# Replacing residues in a helical binder for ArcB

The target is the aerobic respiration control sensor protein ArcB, or possibly one domain of it. ArcB helps *E. coli* adjust its metabolism to oxygen supply.

Target sequence: MLDKQLLEQYAELMGDDGVQDMYAAFADNIGGYLNHLQWLVKQRQEQELRNQAHKIKGACRSVGLRQLAQTMEKLERAEWQWQDVEHELAKWEAELPIHQHQIEAWLKARRIE

The binder is an 86-residue minibinder.

Starting design: MSEEEREIRRLASLIDQLVEMIAGDEENPEIRELRKQFRKAADEGDVEAFKEVAMRLVEELEKEISKDQPYYRILARDLKERLKEL

Predicted starting complex, target first:
Amino acid sequence: MLDKQLLEQYAELMGDDGVQDMYAAFADNIGGYLNHLQWLVKQRQEQELRNQAHKIKGACRSVGLRQLAQTMEKLERAEWQWQDVEHELAKWEAELPIHQHQIEAWLKARRIE
Amino acid sequence: MSEEEREIRRLASLIDQLVEMIAGDEENPEIRELRKQFRKAADEGDVEAFKEVAMRLVEELEKEISKDQPYYRILARDLKERLKEL
Repeated sequence: MLDKQLLEQYAELMGDDGVQDMYAAFADNIGGYLNHLQWLVKQRQEQELRNQAHKIKGACRSVGLRQLAQTMEKLERAEWQWQDVEHELAKWEAELPIHQHQIEAWLKARRIE
Repeated sequence: MSEEEREIRRLASLIDQLVEMIAGDEENPEIRELRKQFRKAADEGDVEAFKEVAMRLVEELEKEISKDQPYYRILARDLKERLKEL
């Protein structure tokens, strides 16, 4: 679910173009972040994975992707086994484009007014 | 409430969220102390103190931003501009 209240606060602060720029920055970087996370999972590097999850969590929050950020908080802070991480990551990967379409639709709707 | 008070509340909320995104657990003692001063100034409605402490807090947060996190730099830049206008 998109955090529309936060996105509206950002739009008030920096304009619709500013929010678009922030989303573009997110979109340009998220693929690399995910690739790195997937690699850390394959290598079973727990502390590095928790650090990367923190980075992805912040990126998601910066563009109002609350549910995707919650998953990364679990990977960062919760007690888990690697099977849990693999399951959550697969689910997160499937959901990411759905959430990106939601924010893209929100941005498009504001330009049409 | 006054337009100025509304702006302080808006900026305080956004800056608090930026702290949570970048610093999280407040392990940096300078950020931890500035956040305490920031909240006090906002609660007291002291515009000049809020402006000064909030600016310092955002500047300290910028030191924690990695080169590949441009979304934080965009947000921090605009927050600082709005603080200057306060």

All structures here are models, and every effect on binding is computed, not measured in a laboratory.

The binder lays its first and fourth helices, plus the loops beside them, against a helical face of the target. In helix 1, L14 packs against the target's Q9, Y10 and L13, while M21 sits by R61 and S62. In the loop after it, D25 forms a salt bridge with the target's R77. Just before helix 4, D68 pairs with K55 and touches Y33. Helix 4 supplies the longest stretch of contact: P70 and Y71 meet A25, with Y71 also reaching Y33, A59 and S62; I74 rests on D21 and M22; L75 touches Y10; and D78, L79 and R82 gather around L13.

Each step below tests one or two replacements on the working design, which changes only when a step improves on it by prediction.

**Step 1.** The replacement is R10Q, in helix 1. The calculation sees essentially no difference, and the working design stays as it is. R10 makes only slight contact with the target's E12, and Q10 does the same. The swap removes a positive charge near an acidic residue, but with so little contact there was probably not much to lose.

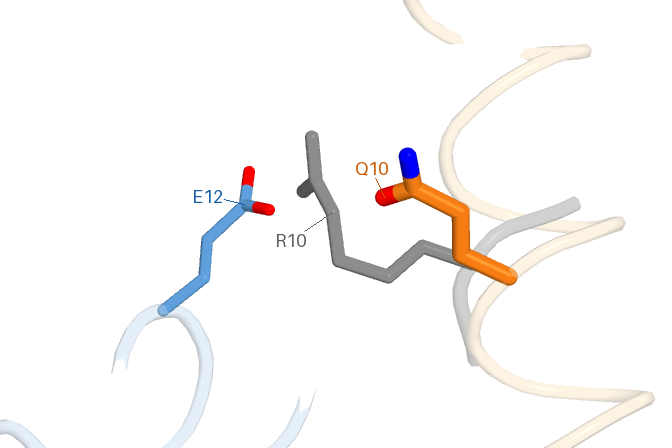
R10Q in helix 1, near the target's E12; the old side chain is gray, the new one orange and the target blue. In every panel, a dashed line is a polar contact in that particular model; a bond that most other predictions lack is treated as absent in the text.

**Step 2.** Next comes R73P, in helix 4. It is strongly disfavored by the calculation and is not kept. R73 has no lasting contact with the target, so no lost interaction explains the result. Proline fits poorly inside a helix, and the likely cause is damage to the helix that carries so much of the interface. The model cannot place P73 reliably.

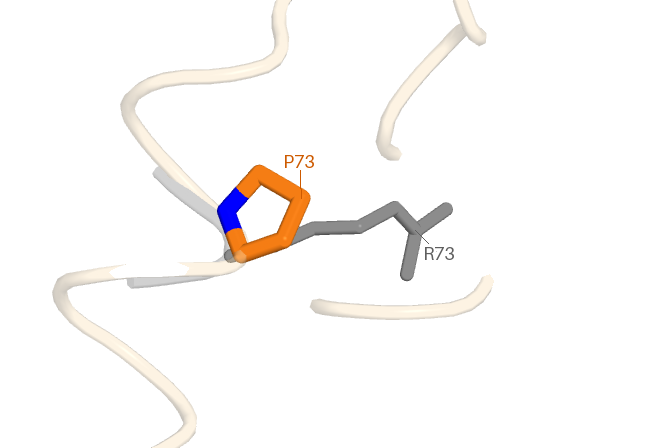
R73P in helix 4, with no target residue close enough to be drawn.

**Step 3.** E26R changes a residue in the loop after helix 1. The replacement is expected to enhance affinity, and R26 joins the working design. E26 had no lasting partner on the target. R26 forms a salt bridge with the target's E76, hydrogen-bonds to N51 and to the backbone of R50, and packs against H54. A positive charge probably suits this spot because E76 is negative.

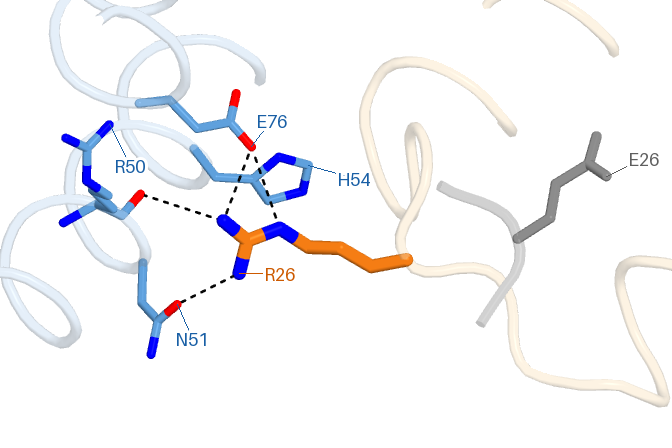
E26R in the loop after helix 1, with the target's R50, N51, H54 and E76.

**Step 4.** M21F acts on helix 1, where M21 now packs against the target's G58, R61 and S62. The predicted effect is positive, and F21 is carried forward. The phenylalanine keeps R61 and S62, gives up G58 and gains L6. An aromatic ring beside the greasy L6 and the long side chain of R61 is a plausible source of the gain.

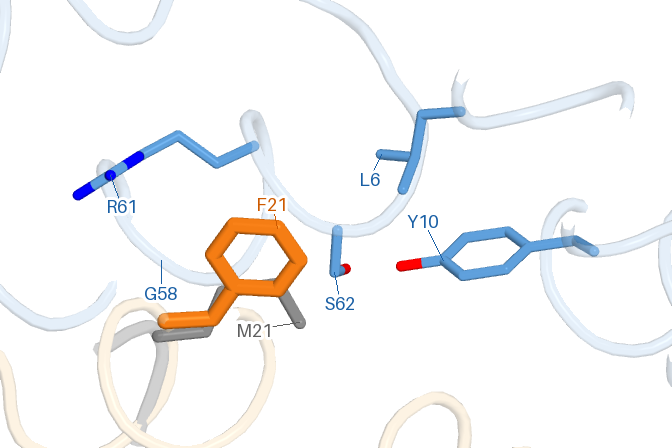
M21F in helix 1, with the target's L6, Y10, G58, R61 and S62.

**Step 5.** Two replacements are made together, I22Q at the end of helix 1 and D25H in the loop. The pair is expected to reduce affinity, so I22 and D25 stay. Residue 22 bonds to the target's H54 through its own backbone, and that bond survives the change. D25 had a salt bridge with R77 but also sat near the like-charged E76; H25 instead hydrogen-bonds to E76 and packs against both. Losing the salt bridge may hurt, but the two changes cannot be told apart.

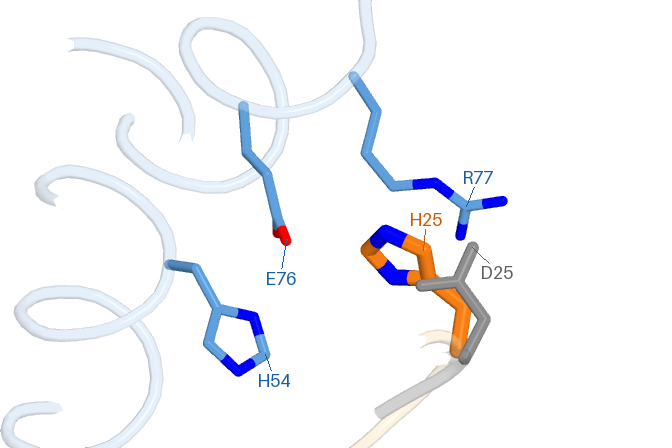
D25H in the loop after helix 1, with the target's H54, E76 and R77.

**Step 6.** L11W puts a much larger side chain in helix 1. The modelled interaction gets weaker, and L11 remains. L11 only grazes the target's L13, whereas W11 packs against both L13 and M14. Elsewhere, though, D68 loses its contacts with Y33, and L14 loses Q9. The bulky tryptophan may be gaining local contact at the expense of the overall fit.

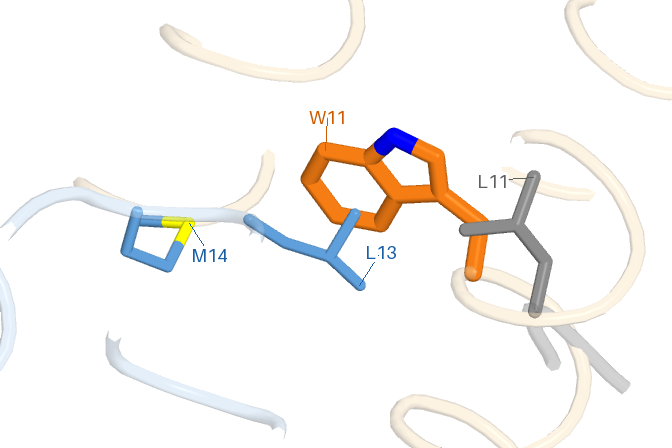
L11W in helix 1, with the target's L13 and M14.

**Step 7.** R82Y is a replacement near the end of helix 4. It leaves predicted affinity about level, and R82 is retained. The arginine side chain hydrogen-bonds to the backbone of the target's E12 and L13 and packs against L13. Y82 keeps only the packing. Contact with L13 may therefore matter more here than the hydrogen bonds.

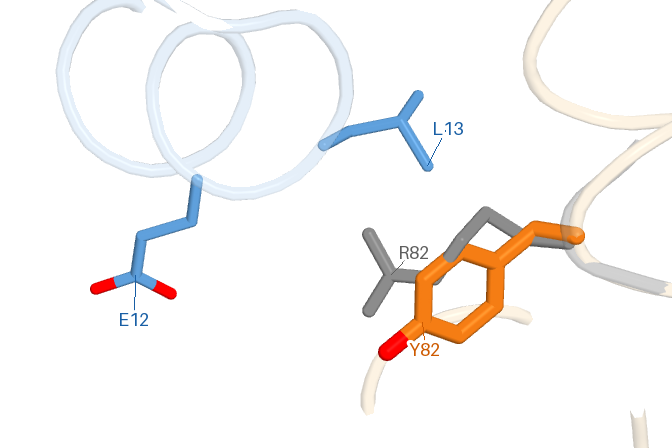
R82Y in helix 4, with the target's E12 and L13.

**Step 8.** Q17I swaps a polar residue of helix 1 for a greasy one. The calculation disfavors it heavily, and Q17 stays. Q17 lies lightly against the target's L6 and Q9; I17 packs more firmly on L6 but no longer touches Q9. Y72 also loses its hydrogen bond to the backbone of A59. These modest shifts do not really explain so large a drop.

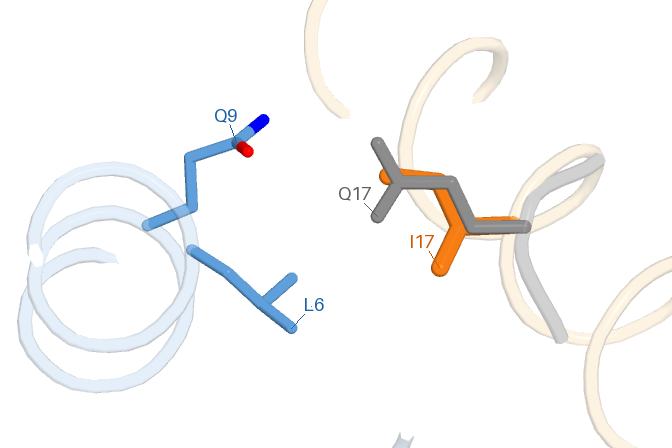
Q17I in helix 1, with the target's L6 and Q9.

**Step 9.** L14D places a negative charge in the middle of helix 1's contact surface. A large loss of affinity is predicted, and the working design keeps L14. The leucine packs against the target's Q9 and Y10, while D14 has no reliable modelled position. A charged side chain is probably a poor substitute for a greasy one in this packed spot.

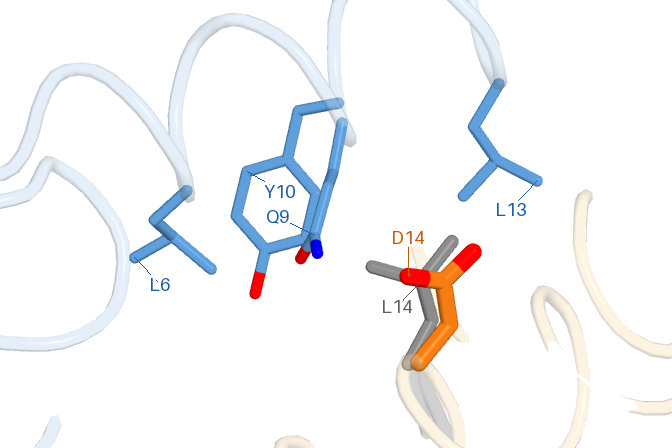
L14D in helix 1, with the target's L6, Q9, Y10 and L13.

**Step 10.** R26T in the loop and D78I in helix 4 are tested together. Their predicted effect is strongly negative, and neither is adopted. T26 loses every lasting contact that R26 made with the target's N51, H54 and E76. I78 still packs against L13 and M14, as D78 did. The missing contacts at 26 offer a likely reason, though the test does not separate the two replacements.

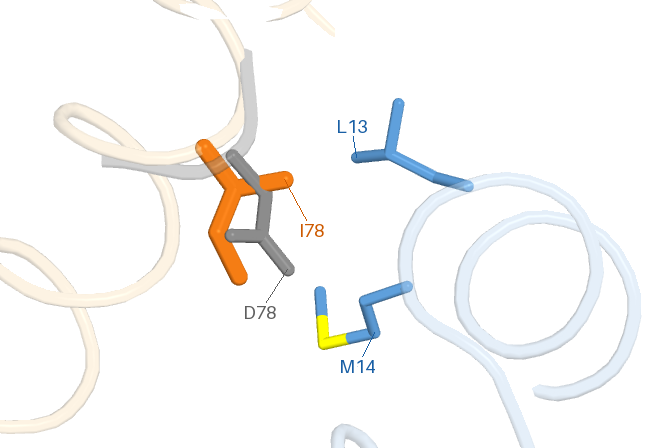
D78I in helix 4, with the target's L13 and M14.

**Step 11.** Another pair, D68L and P70A, alters the lead-in to helix 4. The modelled interaction becomes far weaker, and both original residues stay. D68 has a salt bridge with the target's K55 and a backbone hydrogen bond to Y33, while P70 packs against A25. Neither new residue can be placed reliably. Losing the negative charge opposite K55 may contribute, but the share of each change is unknown.

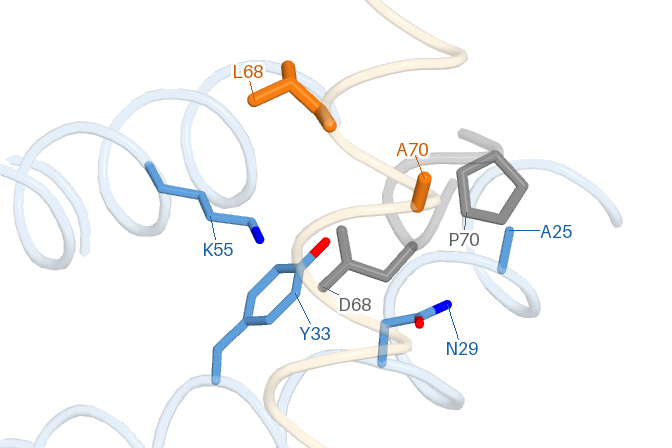
D68L and P70A at the start of helix 4, with the target's A25, N29, Y33 and K55.

**Step 12.** I74Y enlarges a side chain in helix 4. It is disfavored by the calculation, and I74 remains. Both the isoleucine and the tyrosine pack against the target's D21 and M22, so the contacts do not explain the loss. The larger ring may simply fit less comfortably.

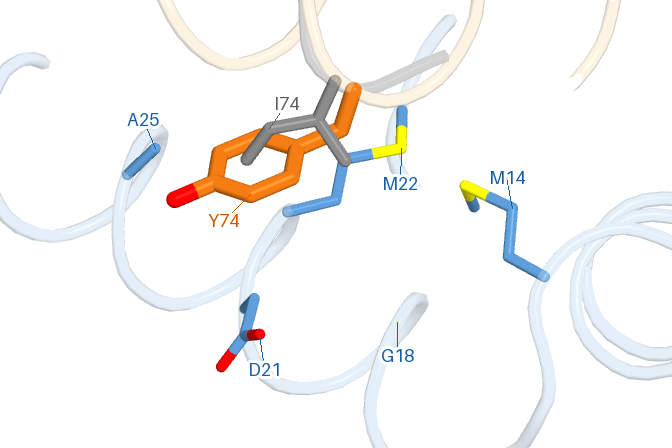
I74Y in helix 4, with the target's M14, G18, D21, M22 and A25.

**Step 13.** G24H adds a side chain to the loop after helix 1. Predicted affinity falls sharply, and G24 is kept. The glycine scarcely meets the target's H54; H24 gains a hydrogen bond to K57, while R10 loses a salt bridge with E12. Glycine is the most flexible residue, and the loop may depend on that freedom.

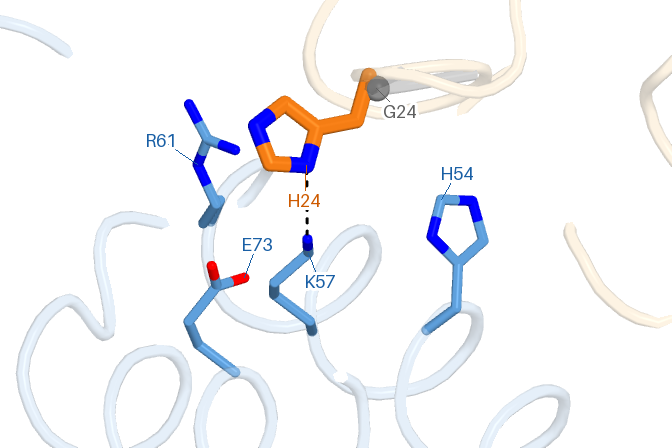
G24H in the loop after helix 1, with the target's H54, K57, R61 and E73.

**Step 14.** Y71F removes a single hydroxyl group from helix 4. The prediction barely moves, so Y71 stays. The tyrosine packs against the target's M22, A25, F26, Y33 and A59 and hydrogen-bonds to Y33. F71 keeps all of that packing without the bond, which suggests that the aromatic ring does most of the work.

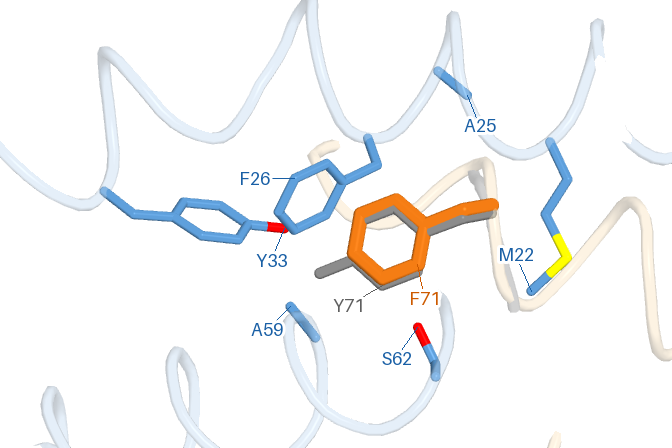
Y71F in helix 4, with the target's M22, A25, F26, Y33, A59 and S62.

**Step 15.** S13F in helix 1 is paired with D78A in helix 4. Together they are favored by the calculation, and both enter the working design. S13 had no lasting contact, whereas F13 packs against the target's Q9. A78 still packs against L13 and M14, now without a charge beside these greasy residues. Either change could be responsible, or both.

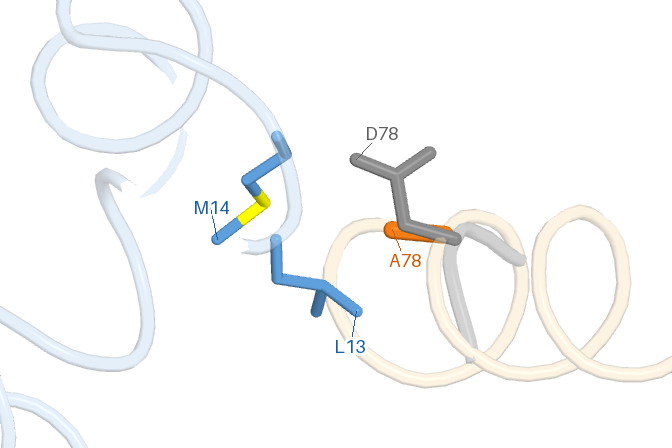
D78A in helix 4, with the target's L13 and M14.

**Step 16.** F21V returns to helix 1 with a smaller greasy side chain. It is expected to reduce affinity, and F21 stays. The phenylalanine packs against the target's L6, G58, R61 and S62; V21 reaches only G58 and R61. Its smaller size probably leaves part of this surface uncovered.

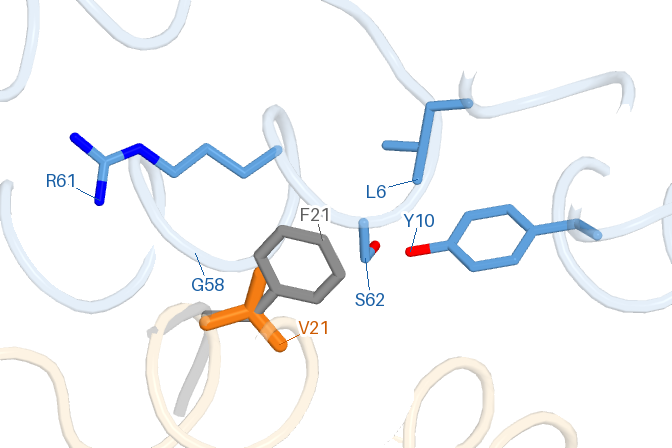
F21V in helix 1, with the target's L6, Y10, G58, R61 and S62.

The best design by prediction is therefore the start with S13F, M21F, E26R and D78A, and its computed gain over the start is large.

Final design: MSEEEREIRRLAFLIDQLVEFIAGDRENPEIRELRKQFRKAADEGDVEAFKEVAMRLVEELEKEISKDQPYYRILARALKERLKEL

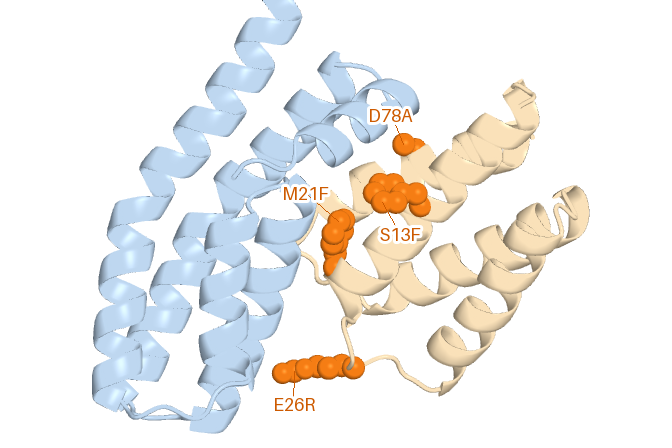
The whole final complex, with the target pale blue, the binder pale orange and the replaced side chains as orange spheres.

## What this target wants from a binder

The predictions favor two helices that cover the target's greasy patches, with charged residues in the loops at the edges. In helix 1, position 14 wants a greasy side chain against Q9 and Y10, not an acid. Position 21 wants a large aromatic one: phenylalanine does better than either methionine or valine. At position 26, arginine suits the surroundings of E76, N51 and H54 better than glutamate does.

In helix 4, position 71 needs an aromatic ring, with or without the hydroxyl, and position 74 prefers isoleucine to tyrosine. Position 82 tolerates arginine or tyrosine, both of which pack on L13. Other lessons are less certain because replacements came in pairs: phenylalanine at 13 with alanine at 78 looks helpful, and keeping D25 opposite R77, D68 opposite K55 and P70 against A25 looks prudent.

The predictions advise against proline at 73, a side chain in place of G24, and isoleucine at 17. They also warn that extra contact is not enough: tryptophan at 11 touches more of the target, yet the modelled binding is weaker.